Scientist: A tryptophan stands out among the acidic side chains of this mostly helical site. It belongs to our target, a response regulatory domain-containing protein from Bacteroidota.

The target sequence is MIPIAMCIDDDPIVLMLNDLILKEQFFCDQLIKLDKAEFALDYFRQQTTLPSSDWSLPNIIFLDINMPVMDGWEFLEIFTKEFTQFHDKIKVVILSSSVNPADLELAKNHPLVINFIPKPIGETELENLKKHESIAAFF

The starting nanobody is QVQLAESGGGLVQPGGSLRLSCSASGGDLKIRMMGWYRQAPGKQRELVASIFWWASGITNYADSVKGRFTISRDNVEKRVYLEMNNLKPEDTAVYYCNAVIDRTAYWGQGTQVTVSS

Folding the sequences together gives this model.
Amino acid sequence: MIPIAMCIDDDPIVLMLNDLILKEQFFCDQLIKLDKAEFALDYFRQQTTLPSSDWSLPNIIFLDINMPVMDGWEFLEIFTKEFTQFHDKIKVVILSSSVNPADLELAKNHPLVINFIPKPIGETELENLKKHESIAAFF
Amino acid sequence: QVQLAESGGGLVQPGGSLRLSCSASGGDLKIRMMGWYRQAPGKQRELVASIFWWASGITNYADSVKGRFTISRDNVEKRVYLEMNNLKPEDTAVYYCNAVIDRTAYWGQGTQVTVSS
């Protein structure tokens, strides 16, 4: 299991369903659930105030695109610019309720994005994700 | 109405250089990303390079062009460039400008690049 994952989604039902499936599939030891992108930015800003030996960083962020105030692409812009010291430790999986060709294009070209998964997350998608070189050692 | 205009293709010898240009025009443009794809005869269209507009300096390159090609942008002119150096016959293709503006993808009509001795 990976030590830490994070889910960012403004829908509390989606957060609950993701927690359930990640637990059932033994994906992560801890799941950080956040319902606003700004709270995730605050989490990472707090981590930068600590020595690197004390960082508590997710290996994977499951990021919803469609959120009010700050959408998932705006989050990624800020995250990528502000937290370059985390880029080799954290990967992003984009979650979307529908497949939009423009969102797929952005996901394919972003260096931190390793997958694009239509909601809801299923067992097959998680089994494929466990094989990704960045996290495969944890499974 | 968004329009993408490409220029700069042509015929060049192996080892030569070309610079492609693409401009985006139309109303109020929330550009998120611009880039270049290419398609050789009988092959699938493939990414060459991309640059994010809202995340300074984030670029992505196909492995086959890393170290030879450089993507850059001009925010004022809403223009993207592809500087292609040390060109090889394998780089021969139609090169398409691509842009994601807000949540919509746009494509140029393409410009031919031919690398031949």
């Amino acid at each position: 299991m990976i030590p830490i994952a994070m889910c960012i989604d403004d829908d509390p039902i989606v957060l609950m369903l993701n927690d359930l499936i990640l637990k059932e599939q033994f994906f992560c030891d801890q799941l950080i659930k956040l319902d606003k992108a700004e709270f995730a930015l605050d989490y990472f800003r707090q981590q930068t105030t600590l020595p690197s030996s004390d960082w508590s960083l997710p290996n994977i962020i499951f990021l919803d695109i469609n959120m009010p105030v700050m959408d998932g692409w705006e989050f990624l812009e800020i995250f990528t610019k502000e937290f370059t010291q985390f880029h080799d430790k954290i990967k992003v999986v984009i979650l979307s309720s529908s497949v939009n060709p423009a969102d797929l294009e952005l996901a394919k070209n972003h260096p931190l994005v390793i997958n694009f998964i239509p909601k809801p997350i299923g067992e097959t998608e998680l089994e494929n994700l466990k094989k990704h070189e960045s996290i495969a050692a944890f499974f | 109405q968004v329009q993408l205009a490409e220029s700069g293709g042509g015929l060049v010898q192996p080892g030569g250089s070309l610079r492609l240009s693409c401009s985006a025009s139309g109303g109020d443009l929330k550009i998120r990303m611009m880039g270049w794809y290419r398609q050789a005869p009988g092959k699938q269209r493939e990414l060459v390079a991309s640059i994010f507009w809202w995340a300074s300096g984030i670029t992505n390159y196909a492995d086959s062009v890393k170290g030879r090609f450089t993507i850059s942008r001009d925010n004022v002119e809403k223009r993207v460039y592809l500087e292609m150096n040390n060109l090889k016959p394998e780089d021969t293709a139609v090169y398409y400008c691509n842009a994601v503006i807000d949540r919509t993808a746009y494509w140029g009509q393409g410009t031919q690049v031919t690398v031949s001795s």

Colleague: Numbering runs sequentially along each chain, without an antibody scheme. All structures here are predicted, and the binding outcomes are computed from them, not measured.

Scientist: Each mutant is compared with the template, the best design so far. What does the binder swap F52I do?

Colleague: It is predicted to diminish binding. F52, in CDR2, rests against the target's L106, N109 and H110, and the mutant has no reliable pose. Isoleucine probably cannot cover that patch as a flat ring does.

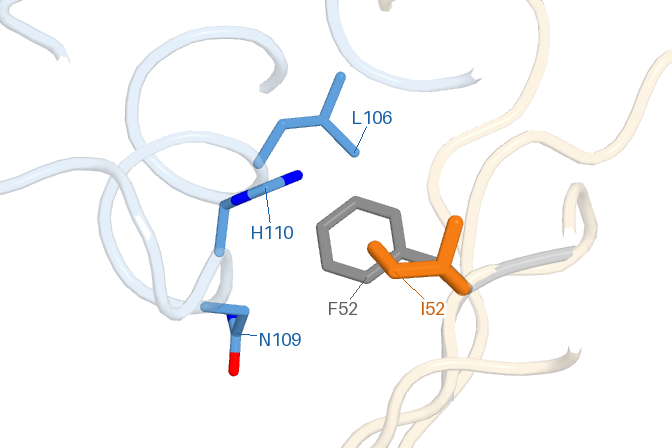
F52I overlaid on the earlier pose near L106, N109 and H110, with the old side chain gray, the new one orange and target residues blue. The close-ups each come from a single predicted structure, whose polar contacts are dashed; the discussion ignores those that don't recur across predictions.

Scientist: And S50G, also in CDR2?

Colleague: Predicted binding is reduced. Serine lies against the target's N109 and hydrogen-bonds to it. Glycine has no hydroxyl to offer, which may be why the placement becomes uncertain.

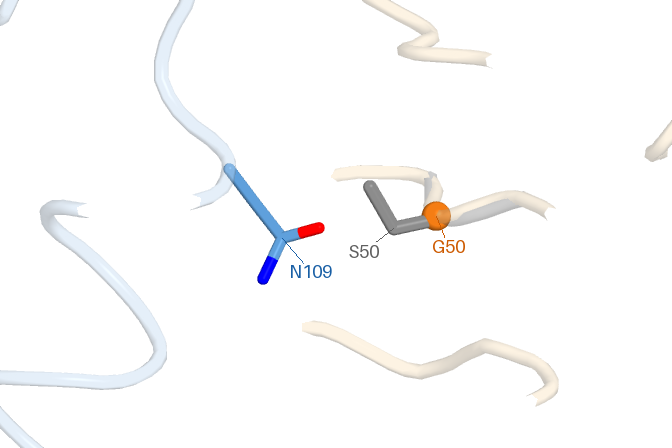
S50G overlaid on the earlier pose beside target N109.

Scientist: What about I58N/T104Y?

Colleague: The pair is computed to be unfavorable, with no dependable pose. I58 in CDR2 contacts the target's T80 and P111, while T104 in CDR3 only grazes its A102. Either lost hydrophobic packing or tyrosine's bulk could be responsible.

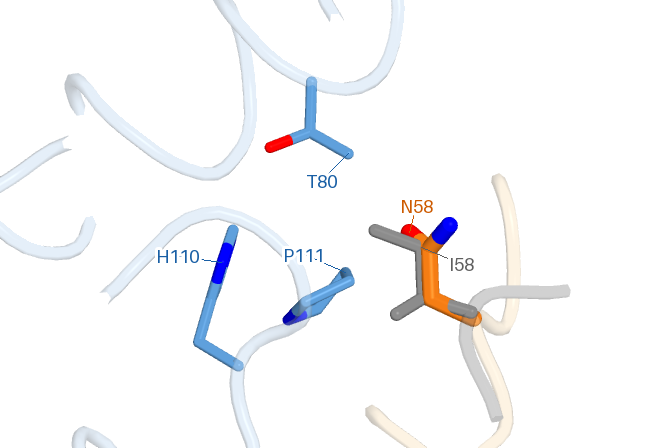
I58N with target T80, H110 and P111.

Scientist: How does A55P fare?

Colleague: Predicted binding is improved, so it enters the template. Alanine hardly reaches the target's E77, whereas proline sits against E77 and K81 and may stiffen CDR2. The binder's W54 leaves E77, but F52 gains contact there and S56 forms a hydrogen bond to it.

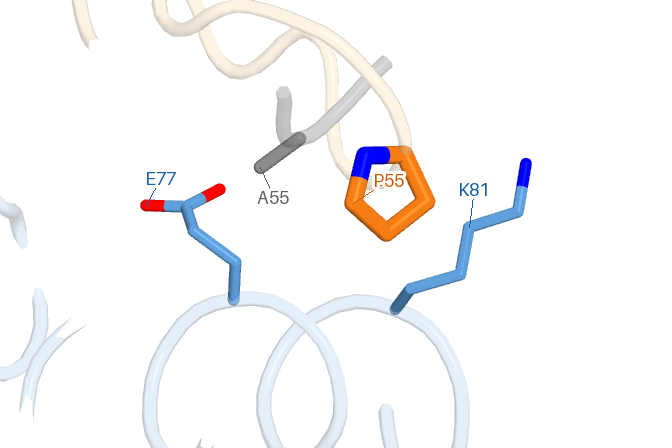
A55P with target E77 and K81.

Scientist: What happens with R32L/I58V?

Colleague: Predicted binding is sharply reduced, and the pose is unresolved. R32, in CDR1, forms a salt bridge with the target's D71 and leans on W73 and L106. Leucine cannot pair with an acid, and valine offers less to the target's T80 and P111; this mutant cannot separate those effects.

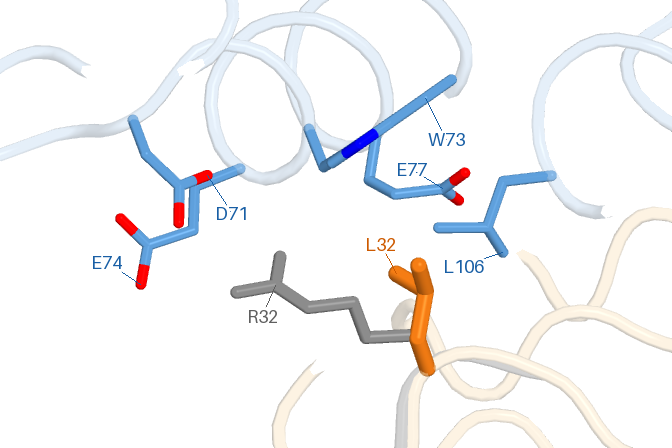
R32L overlaid on the earlier pose near target D71, W73, E74, E77 and L106.

Scientist: And R32Y/S56Y?

Colleague: That is computed to be strongly unfavorable, again without a trustworthy pose. Tyrosine lacks R32's charge for the target's D71, and a ring at binder position 56 could disrupt the hydrogen bond to target E77.

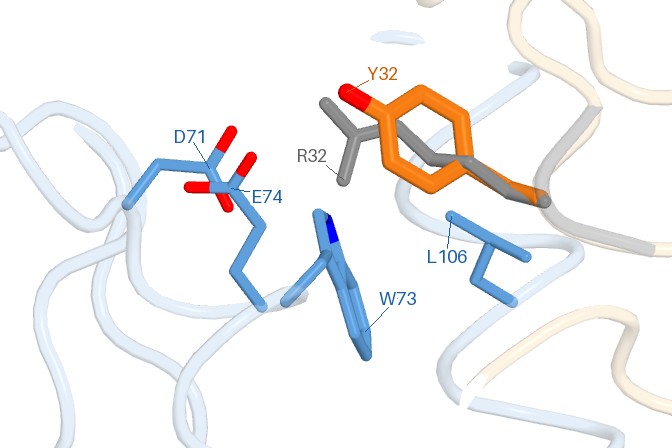
R32Y overlaid on the earlier pose near target D71, W73, E74 and L106.

Scientist: What comes of T104S/A105L in CDR3?

Colleague: It is predicted to boost binding greatly, and both swaps carry forward. Serine, like threonine, just brushes the target's A102. Leucine extends alanine's faint contact into packing against target P101, A102 and E105, making it the likelier contributor, though it is not tested alone. The binder's N98 also gains a hydrogen bond to E105, and L47 and S50 settle against target N109, while R32 slips off W73.

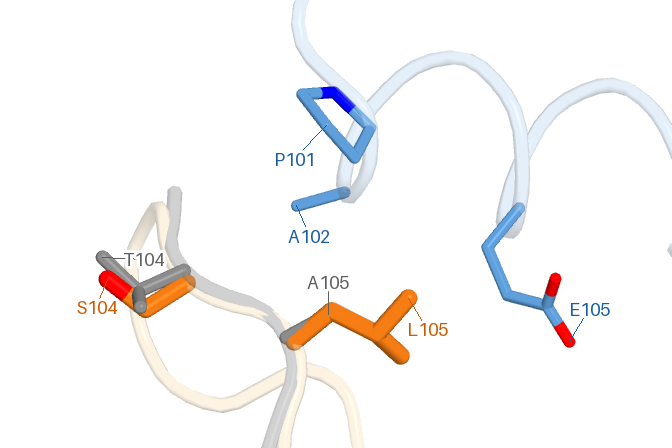
T104S/A105L with target P101, A102 and E105.

Scientist: How about K30R/V100T?

Colleague: Predicted binding is greatly reduced. In CDR1, arginine keeps lysine's salt bridge to the target's E74 and adds D71. In CDR3, threonine retains valine's contacts with target A102 and L106 but loses E105, and the binder's L47 and S50 stop packing against N109. A polar group may suit position 100 poorly, but either swap could be the cause.

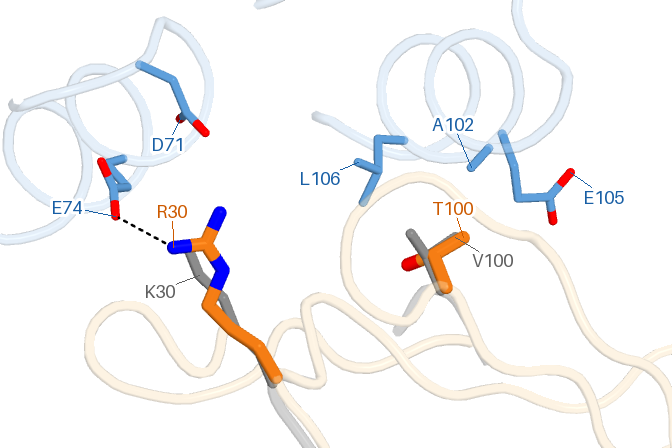
K30R/V100T with target D71, E74, A102, E105 and L106.

Scientist: What does R32H do by itself?

Colleague: It is predicted to diminish binding severely, leaving no convincing pose. Histidine is shorter and mostly neutral, so it probably cannot both pair with the target's D71 and lie against L106. Here the loss traces to position 32 alone.

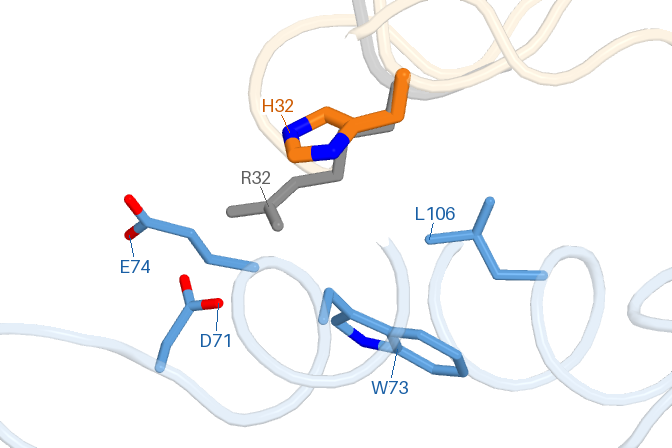
R32H with target D71, W73, E74 and L106.

Scientist: And V100I?

Colleague: It is computed to be unfavorable. Isoleucine touches the same target residues, A102, E105 and L106, yet the binder's L105 loses E105, and L47 and S50 lose their packing on N109. The extra carbon may nudge neighbors out of place.

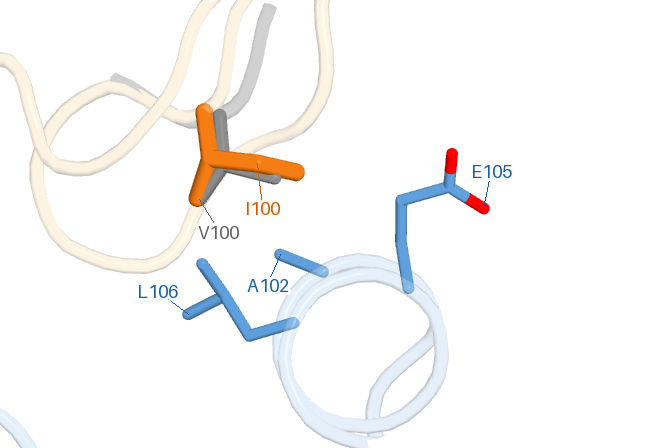
V100I with target A102, E105 and L106.

Scientist: What about M33K in CDR1?

Colleague: Predicted binding is reduced. Methionine lies across the target's E105, L106 and N109. Lysine keeps L106 and hydrogen-bonds to the backbone of E105 and K108, but the binder's S50 and L47 lose hold of N109. The new bonds apparently fail to repay that loss.

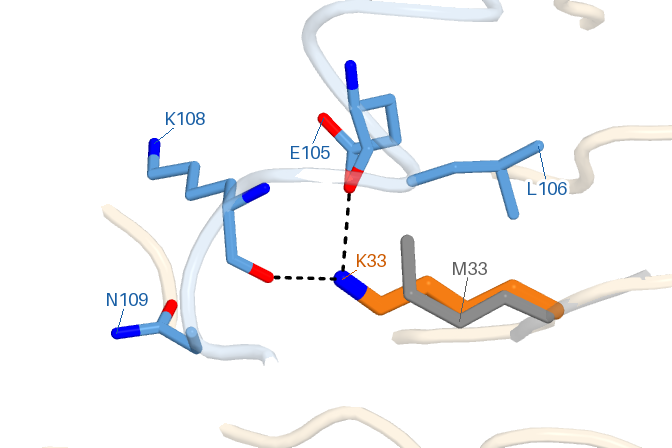
M33K with target E105, L106, K108 and N109.

Scientist: How does R32N/S104P turn out?

Colleague: It is computed to be highly unfavorable, and no firm pose emerges. Asparagine cannot reproduce the salt bridge to the target's D71. S104 scarcely meets target A102, though proline could also distort CDR3.

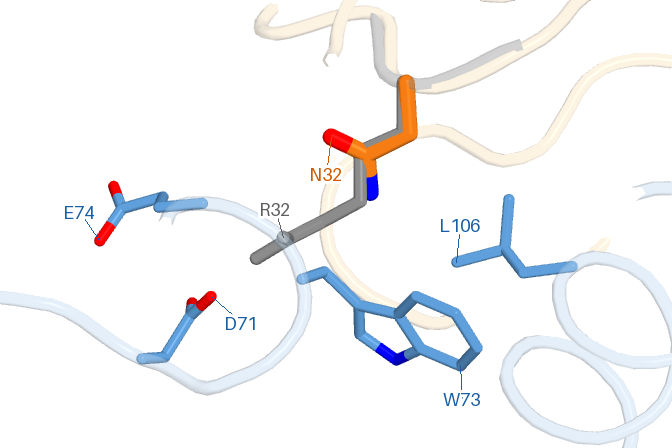
R32N overlaid on the earlier pose near target D71, W73, E74 and L106.

Scientist: And R32E/V100I?

Colleague: Predicted binding is much reduced, with the placement uncertain. Glutamate would put a negative charge near the target's D71, presumably turning attraction into repulsion, and V100I is already unfavorable alone.

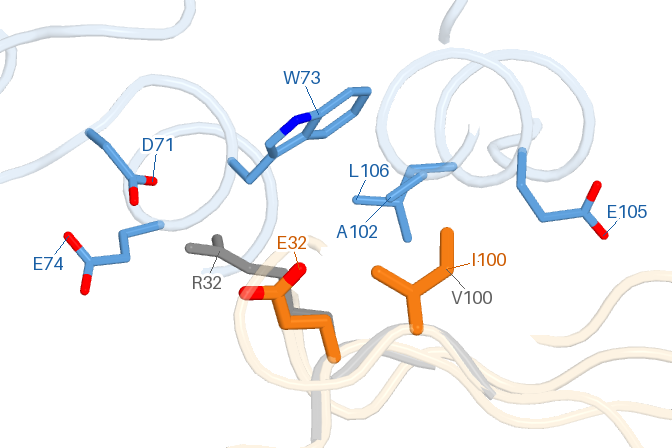
R32E/V100I overlaid on the earlier pose near target D71, W73, E74, A102, E105 and L106.

Scientist: What happens with W54G/I58V?

Colleague: This pair is predicted to boost binding and joins the template. W54 has no consistent contact by now, and glycine just skims the target's E77. Valine keeps target P111 while giving up T80 and H110. Meanwhile, the binder's R32 regains W73, the backbone of S56 hydrogen-bonds to E77, and framework N60 bonds to N109. Smaller side chains may let CDR2 settle better, though neither swap can be credited separately.

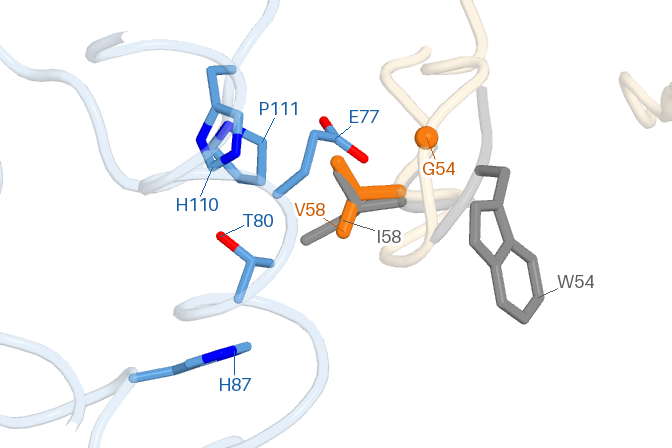
W54G/I58V with target E77, T80, H87, H110 and P111.

Scientist: How about K30R/S50R?

Colleague: It is computed to be very unfavorable. R30 bridges the target's D71 and E74, as K30 now does. R50 keeps a hydrogen bond to target N109 and adds a salt bridge to E105, while the binder's N60 shifts its bond to N109's backbone. These contacts do not explain the drop.

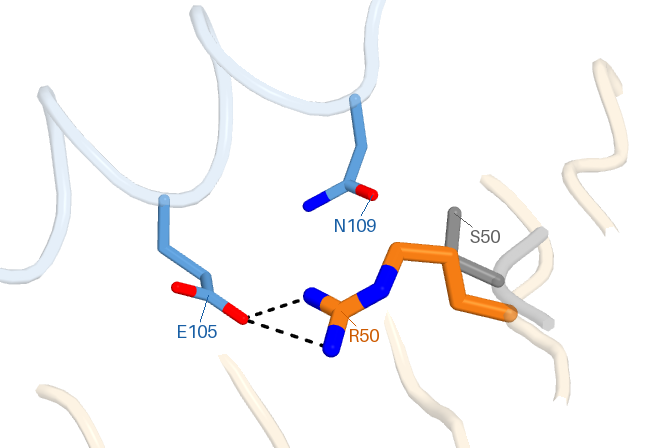
S50R with target E105 and N109.

Scientist: And N98V in CDR3?

Colleague: Predicted binding is essentially unchanged, so the template keeps asparagine. Valine gives up the hydrogen bond to the target's E105 and makes no lasting contact, suggesting that this bond contributes little.

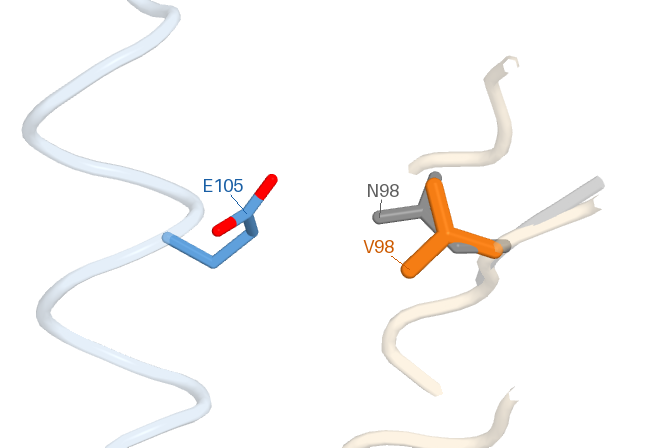
N98V with target E105.

Scientist: What does G54T/P55S do?

Colleague: It is predicted to diminish binding substantially. Threonine packs against the target's E77, and serine hydrogen-bonds to E77 and K81, where proline only packs. However, the binder's F52 loses E77, as does the S56 side chain. Replacing glycine and proline together may reshape the loop at its neighbors' expense.

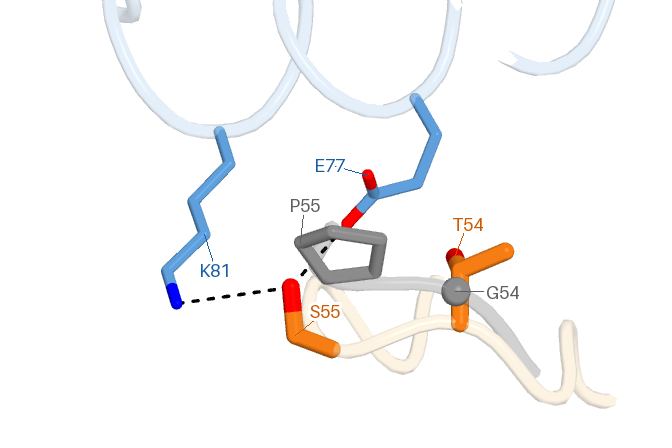
G54T/P55S with target E77 and K81.

Scientist: Which design comes out best overall?

Colleague: The one carrying W54G/A55P/I58V/T104S/A105L. Its predicted binding is greatly improved over the start, and its interface is modelled with confidence.

Its sequence is QVQLAESGGGLVQPGGSLRLSCSASGGDLKIRMMGWYRQAPGKQRELVASIFWGPSGVTNYADSVKGRFTISRDNVEKRVYLEMNNLKPEDTAVYYCNAVIDRSLYWGQGTQVTVSS

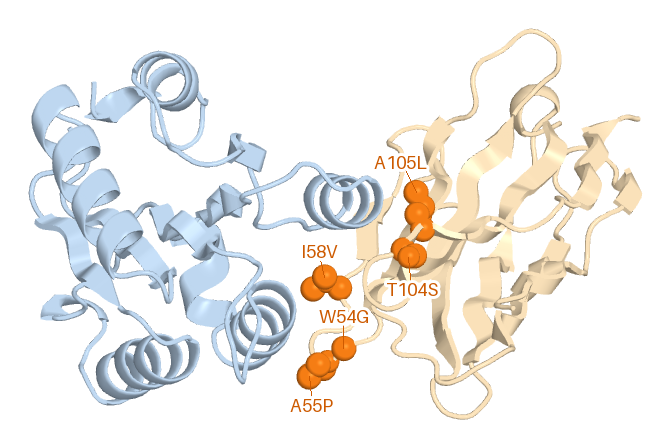
The whole final complex, with the target pale blue, the binder pale orange and side chains that differ from the start as orange spheres.

Scientist: So what does this target want from a binder?

Colleague: The predictions favor positive charge facing the target's D71 and E74, supplied by binder K30 and especially R32, whose long side chain also reaches W73 and L106. Around target L106 and N109, they favor the binder's aromatic F52, nonpolar M33, compact V100 and small hydrogen-bonding S50. In CDR2, they favor G54 and P55, with S56 bonding to target E77 and V58 against P111. In CDR3, they favor L105, alongside S104, against target A102 and E105, while position 98 tolerates valine.

They argue against replacing R32, enlarging V100 or putting lysine at 33, and both mutants containing K30R fare poorly. Extra salt bridges and hydrogen bonds are no guarantee of better predicted binding, particularly when they disturb existing contacts with the target's N109 or E77.